Review of a minibinder against an RlpA-like double-psi beta-barrel protein

The starting design is a helical minibinder of 63 residues, modelled against an RlpA-like protein containing a double-psi beta-barrel domain. The target sequence shown may be just one domain of that protein.

Target: MNVLATSFADPADVAAFKRCKAKGKSDMACFKVGDNGIGKWGHNTAQEHTPMCALPRDVWKKAGKKGGDKVRVWRDNRSVVGILGDTMPLTANIKNGAGIDLNPAFAKALGFKPPFLTPVNWEWYTDVN

Starting design: MKEFTDEEAFDKFEDFLYQRYGYSLMRAKVYFKAFKKKYGPKAREIVQNGQEEIIIEFVKKVD

In silico complex, binder last:
């Protein structure tokens, strides 16, 4: 599939959330200044080493996929396999036209520096041939 | 018209918060819990009927 890719799980937002929580404030209060980086299925999407993406709710539901399922993303001479770690809204509700969100590890492996909104190809990836 | 389940109401609420405010889905989950506490049984009806002004005022009050 060919879609626009953008970034998510900004480490700065996670750091701000953690600093706020260290002051003893509620999750609701700390979401005003940051984000905990935890995806729909409990993954830490801001983690340094694991490429993770988010896909629209209708896309992964229609495919029968869920958190942990493998996704291959490629452009030019780079191809990276990561996992589905979070959800995006229904495709029809996404205003910037993005079809996939890439975490810092995924973006780095593809050579993208946030912010970006750029075409990529992606597919569900299985180890079975 | 069928009544929404909690999951269907959360999905619509979450999409609205993302669309309007750019909130993460985990942030939307926390806001939905507080929204249900405030409106009780009417929370699903408000979301199902697209009463967005009520949701906007709720967010203004908690933000």
């Amino acid at each position: 599939m060919n879609v626009l890719a953008t970034s998510f799980a900004d480490p700065a937002d996670v750091a701000a959330f953690k600093r706020c929580k260290a002051k003893g404030k509620s999750d609701m209060a700390c979401f005003k200044v940051g984000d905990n980086g935890i995806g729909k299925w409990g993954h830490n999407t801001a983690q340094e080493h694991t490429p993770m993406c988010a896909l629209p709710r209708d896309v992964w539901k229609k495919a029968g996929k869920k958190g942990g399922d493998k996704v291959r993303v490629w452009r030019d001479n780079r191809s990276v396999v990561g996992i589905l770690g979070d959800t995006m809204p229904l495709t029809a509700n996404i205003k910037n036209g993005a079809g996939i969100d890439l975490n810092p590890a995924f973006a780095k492996a593809l050579g993208f520096k946030p912010p970006f909104l750029t075409p990529v190809n992606w597919e569900w990836y299985t180890d079975v041939n | 018209m069928k009544e929404f389940t909690d999951e269907e109401a959360f999905d619509k609420f979450e999409d609205f918060l993302y669309q309007r405010y750019g909130y993460s889905l985990m942030r939307a989950k926390v806001y939905f819990k507080a929204f249900k506490k405030k409106y009780g049984p009417k929370a699903r009806e408000i979301v199902q009927n697209g009463q967005e002004e009520i949701i906007i005022e709720f967010v203004k009050k908690v933000d």

All structures and binding outcomes here are computed, and none has been checked by experiment.

The binder sits on the target mainly through its first two helices. On helix 1, E7, D11, E14 and D15 form salt bridges with the target's R57 or K61, while D15, Y18 and Q19 meet the target loop carrying P89, N93 and K95. Between the helices, S24 hydrogen-bonds to target D35. On helix 2, L25 rests on target T87, and M26, R27, V30 and Y31 cover the target's M28, F31 and I38. The binder's last residues, V62 and D63, make backbone hydrogen bonds to target K32. Each candidate is built on and compared with the reference, the best design so far, which is initially the starting design.

Candidate 1. The Y18F mutation is predicted to be neutral with respect to affinity for the target. This helix 1 residue lies against target P89 as either tyrosine or phenylalanine. The ring seems to supply the contact, with little help from the hydroxyl. The reference keeps Y18.

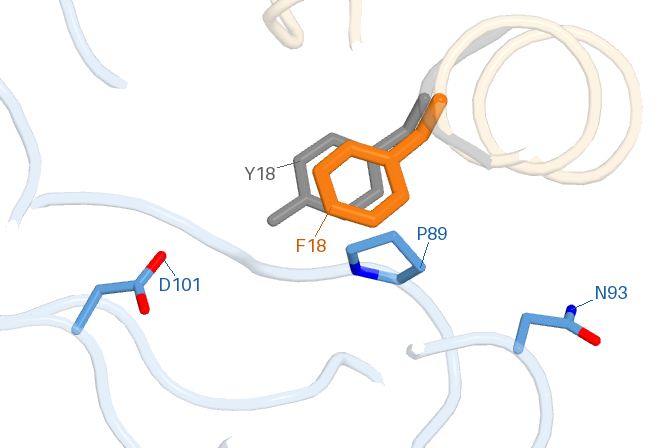
Y18F beside target P89, N93 and D101, with the old side chain gray, the new one orange and target residues blue. Dashes in these pictures mark polar contacts in a single prediction; the discussion ignores those that don't recur across predictions.

Candidate 2. Binding-wise, the E7D variant is unchanged in the prediction. E7, early in helix 1, forms a salt bridge with target K61, whereas the shorter aspartate holds no lasting contact. That bridge appears to contribute little, perhaps because exposed charges are already well served by water. The mutation is not kept.

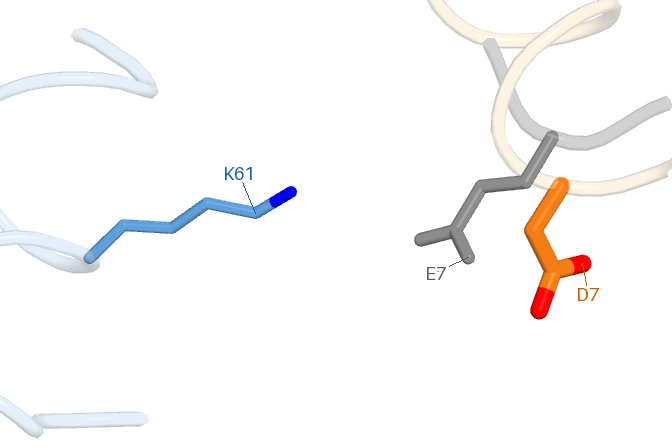
E7D shown with target K61.

Candidate 3. The R27Q variant is expected to bind about as well as the reference. On helix 2, R27 leans on target F31 and hydrogen-bonds to its backbone. The glutamine variant cannot be placed reliably, so what replaces those contacts is unknown. R27 stays.

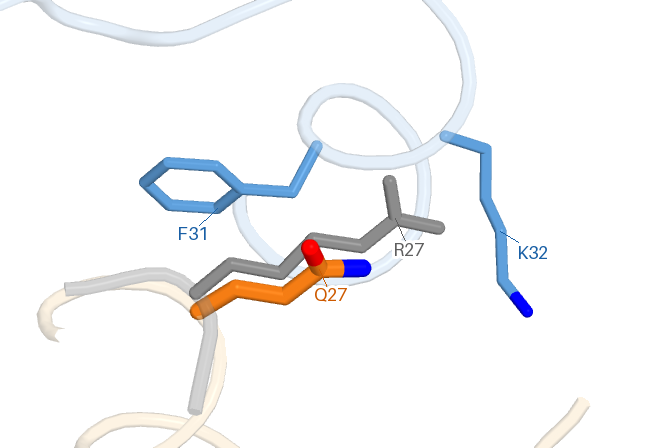
R27Q near target F31 and K32.

Candidate 4. Swapping in Y31L is predicted to leave an equally good binder. Y31, on helix 2, rests against target M28. Leucine is also hydrophobic and might serve there, but the modelled arrangement is too uncertain to confirm this. The reference is unchanged.

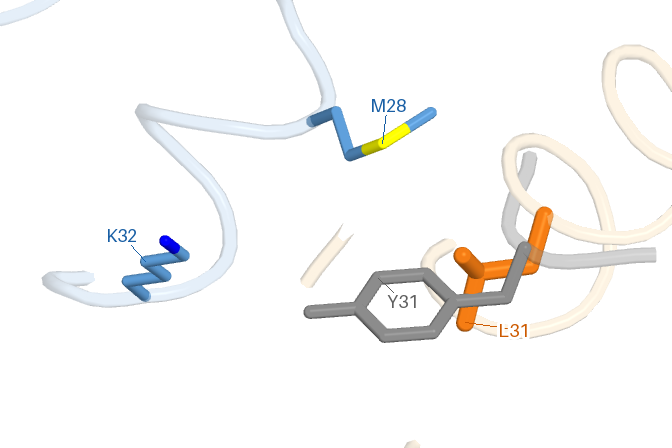
Y31L near target M28 and K32.

Candidate 5. Introduced into this binder, D63F is a predicted setback for binding. The terminal D63 makes a backbone hydrogen bond to target K32, and the mutation puts a bulky nonpolar ring in place of a small acidic side chain beside that lysine. This may be a poor match, but with no dependable placement for the variant, the contacts cannot establish the cause. It is dropped.

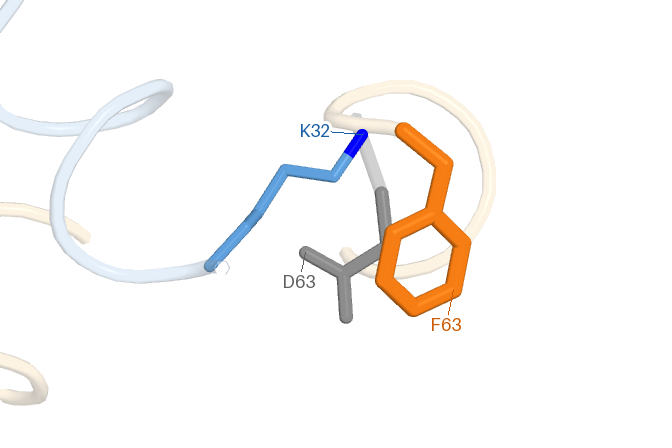
D63F shown with target K32.

Candidate 6. The L25Y mutation greatly enhances predicted affinity. L25, on helix 2, touches only target T87. Tyrosine keeps that contact, lies against target K40 and hydrogen-bonds to it. A broad aromatic ring probably covers the threonine and the nonpolar stem of the lysine better than leucine can. Elsewhere, binder D15 settles against target N93, while binder D11 loses its bridge to target K61 and binder M26 leaves target F31. This candidate becomes the reference.

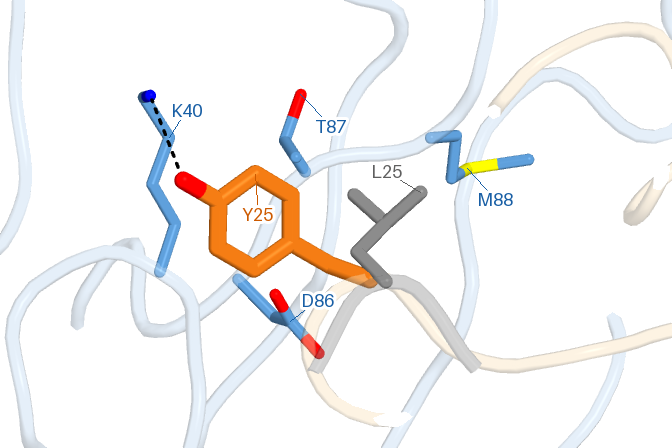
L25Y among target K40, D86, T87 and M88.

Candidate 7. The variant combining E14F, Y18F and M26N shows improved predicted binding. On helix 1, position 14 gives up a salt bridge with target R57 and lays a ring across target T87, M88 and P89. F18 retains target P89 but lacks the contact with target I94 that Y18 has in the reference. On helix 2, N26 trades methionine's nonpolar contact with target I38 for hydrogen bonds to the backbone of I38 and G39. Both the added nonpolar coverage and the amide's pairing with the target loop are plausible gains, but this comparison cannot divide the credit. All three mutations enter the new reference.

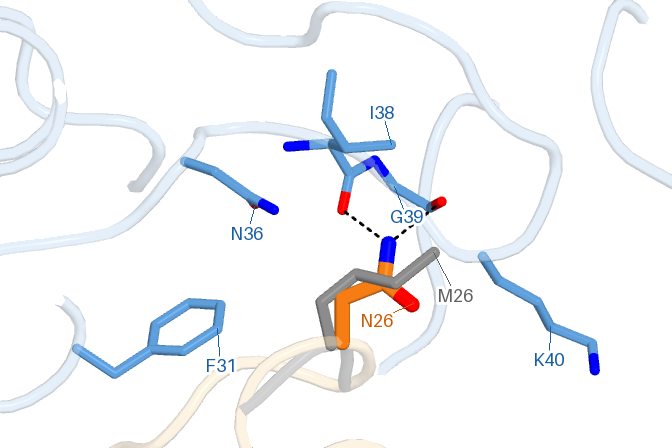
M26N beside target F31, N36, I38, G39 and K40.

Candidate 8. The F14I variant is expected to bind far less avidly than the reference. F14 spans target T87, M88 and P89, whereas isoleucine loses that patch and only grazes target R57. Binder N26 also shifts, resting on target I38 and losing its bond to the G39 backbone. Hydrophobicity alone seems insufficient at position 14: a shorter, branched side chain lacks the reach and flat face of the ring. F14 stays.

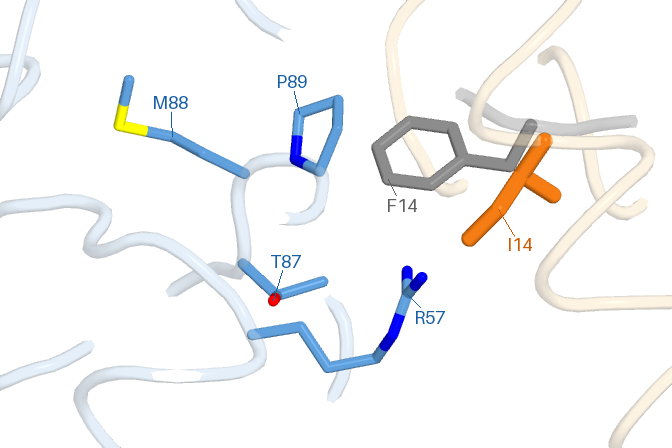
F14I with target R57, T87, M88 and P89.

Candidate 9. Swapping in D11E, D15N and F18H, all on helix 1, is predicted to leave a much weaker binder. E11 keeps the salt bridge with target R57 but rests on target L90 instead of against the arginine. N15 still touches target N93, yet loses aspartate's hydrogen bond to it, the bridge to R57 and the contact with P89. H18 stays on target P89 with a more polar ring, and binder F14 slips off target T87. Binder Q19, R27 and Y31 gain contacts with target N93, G34 and F31 respectively, evidently without compensating. Loss of the D15 network is a reasonable suspect, although no mutation is isolated here. None is kept.

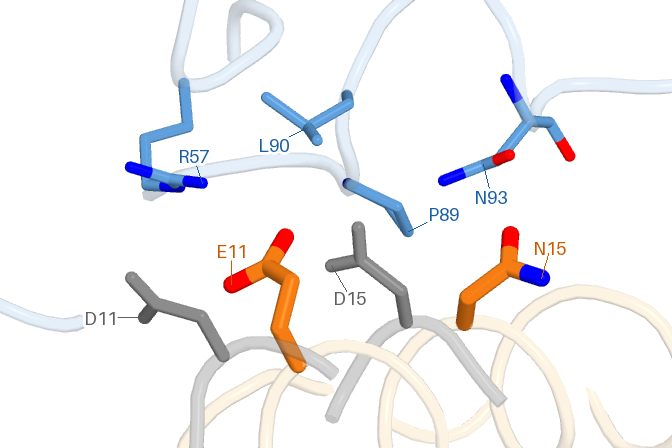
D15N and D11E near target R57, P89, L90 and N93.

Candidate 10. In this binder, Y25F is computed to be a neutral change for binding. Phenylalanine remains against target K40 and T87 but cannot make tyrosine's hydrogen bond to K40. This suggests that the gain over leucine comes mostly from the ring. The reference retains Y25.

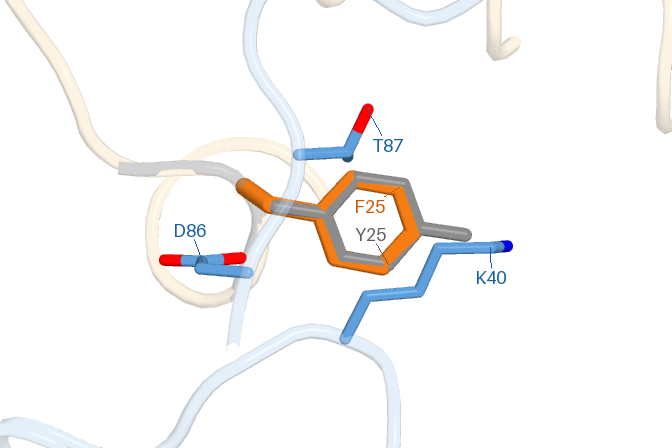
Y25F with target K40, D86 and T87.

Candidate 11. The R27K mutation enhances predicted affinity. Like arginine, lysine lies against target F31 and hydrogen-bonds to its backbone, and it also reaches the backbone of target G34. Its compact ammonium group may fit between these carbonyls better than a flat guanidinium does. On helix 1, F18 gains contact with target M88 and Q19 bonds to the backbone of target K95, so some of the benefit may be indirect. This candidate becomes the reference.

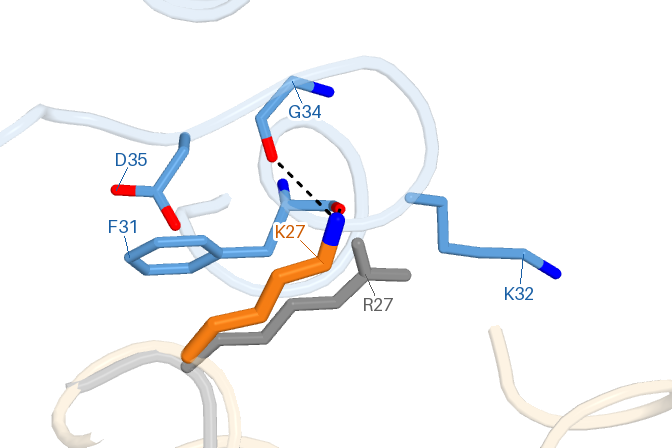
R27K beside target F31, K32, G34 and D35.

Candidate 12. Predicted binding is unchanged for the R20E variant. Neither side chain at this helix 1 position engages the target steadily, which probably explains why even a charge reversal is tolerated. It is not carried forward.

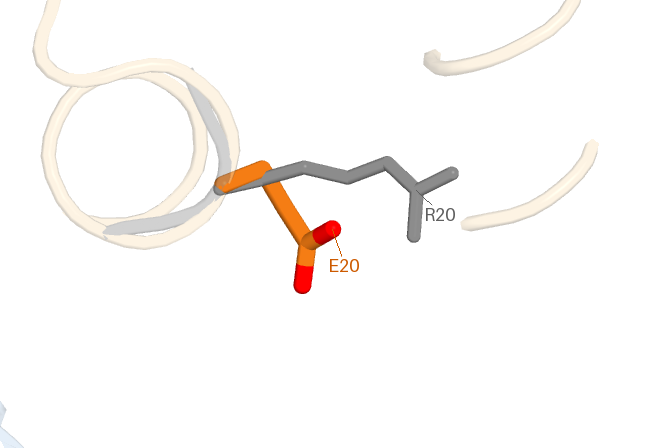
R20E, with no target residue near enough to draw.

Candidate 13. The Q19A variant is modelled to bind about as well as the reference. Q19, on helix 1, touches target K95 and hydrogen-bonds to its backbone. Alanine keeps the contact without the bond, so that bond appears dispensable. Q19 remains.

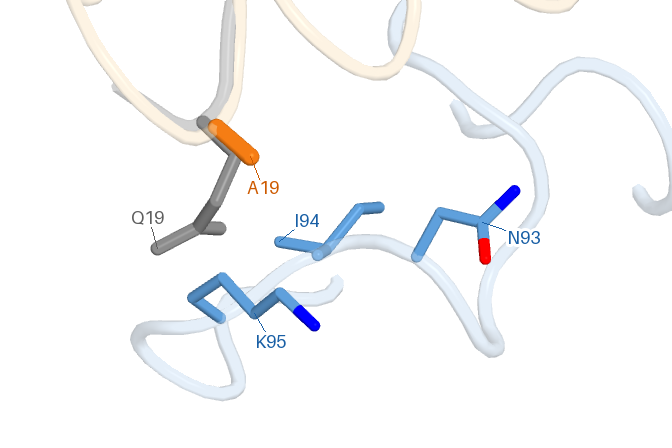
Q19A near target N93, I94 and K95.

Candidate 14. Swapping in F14E is expected to leave a far weaker binder. Restoring the starting glutamate recovers the salt bridge with target R57 but abandons target T87, M88 and P89. Binder F18 also loses target M88, and binder Q19 loses its bond to the K95 backbone. Together with F14I, this reversion argues that the ring's coverage matters much more than another charge pair, and supports a role for E14F in the gain of candidate 7. F14 stays.

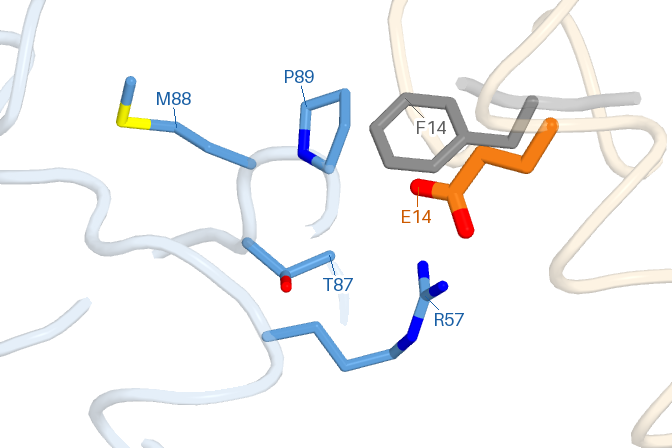
F14E with target R57, T87, M88 and P89.

Candidate 15. Introduced together, D6E, L17M and D63N are neutral for predicted binding. Positions 6 and 17, on helix 1, have no persistent target contact before or after. In the current reference, D63 only brushes target M28 and K32, and N63 brushes just K32. These conservative changes leave the main interface alone and are not adopted.

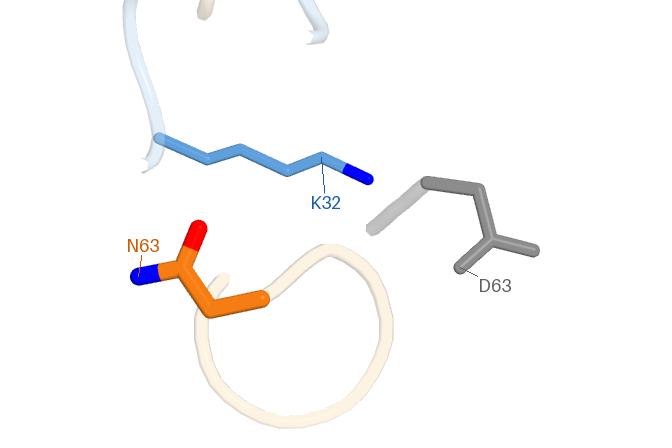
D63N near target K32, with the old binder superimposed on the new pose.

Candidate 16. The combination of E3L, A28S and K33E is predicted to be neutral with respect to affinity. Position 3 is in the binder's opening loop, and positions 28 and 33 are on helix 2. None holds a contact with the target in either form, consistent with the lack of effect. The reference stands.

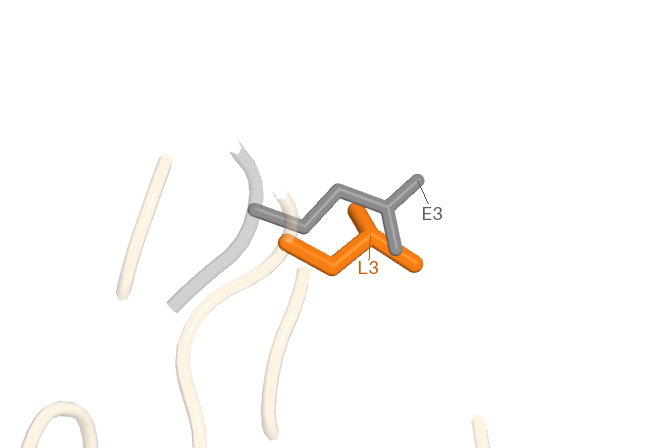
E3L, with no target residue close enough to show.

Candidate 17. Binding-wise, the variant with K38Y, E53D and D63N is unchanged in the model. Binder position 38 on helix 2 and position 53 on helix 4 make no sustained target contact either way, and N63 again only skims target K32. An added aromatic ring seems to offer nothing where it has no target surface to cover. These mutations are not kept.

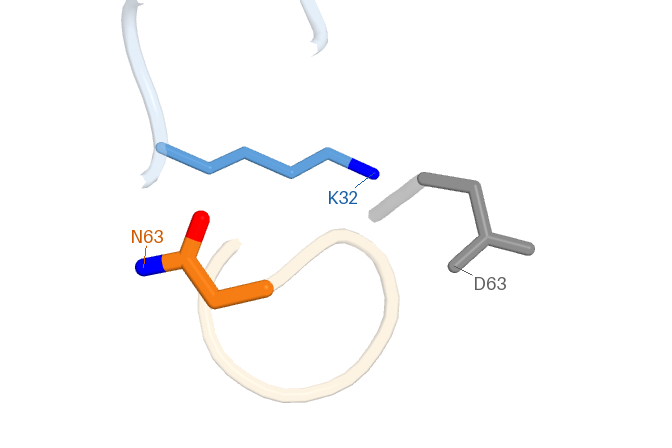
D63N beside target K32, with the old binder overlaid on the new pose.

The best design overall is candidate 11, which carries E14F, Y18F, L25Y, M26N and R27K. It is predicted to bind far better than the starting design, and its interface is modelled with confidence.

Final design: MKEFTDEEAFDKFFDFLFQRYGYSYNKAKVYFKAFKKKYGPKAREIVQNGQEEIIIEFVKKVD

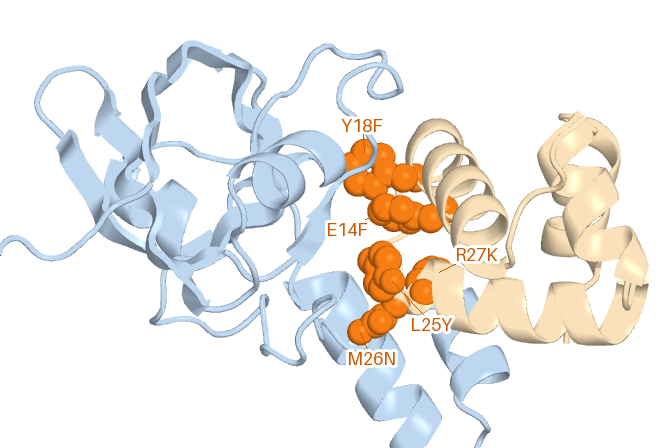
The whole final complex, with the target pale blue, the binder pale orange and side chains that differ from the start as orange spheres.

Against this target, the predictions most clearly favor aromatic rings at two binder positions. Position 14 wants phenylalanine across target T87, M88 and P89. Position 25 wants tyrosine or phenylalanine against target K40 and T87. A further ring at position 18 covers target P89, and tyrosine and phenylalanine perform alike there in the starting design.

Around these rings, the predictions favor lysine at binder position 27, facing the backbone of target F31 and G34. Binder N26, bonded to the backbone of target I38 and G39, is worth retaining, as are binder D11 and D15, which pair with target R57, with D15 also bonding to L90 and N93. Evidence for those three comes only from combined mutations. Binder V30, Y31 and V62 provide nonpolar cover for target M28, and binder S24 bonds to target D35, though the need for these contacts is not established.

The changes to avoid, on these predictions, are isoleucine or glutamate at binder position 14, a return to leucine at 25, phenylalanine at 63, and the combination of D11E, D15N and F18H. The salt bridge to target K61 and the side-chain hydrogen bonds from binder positions 19 and 25 appear optional, and the mutations tried away from the interface bring no predicted gain.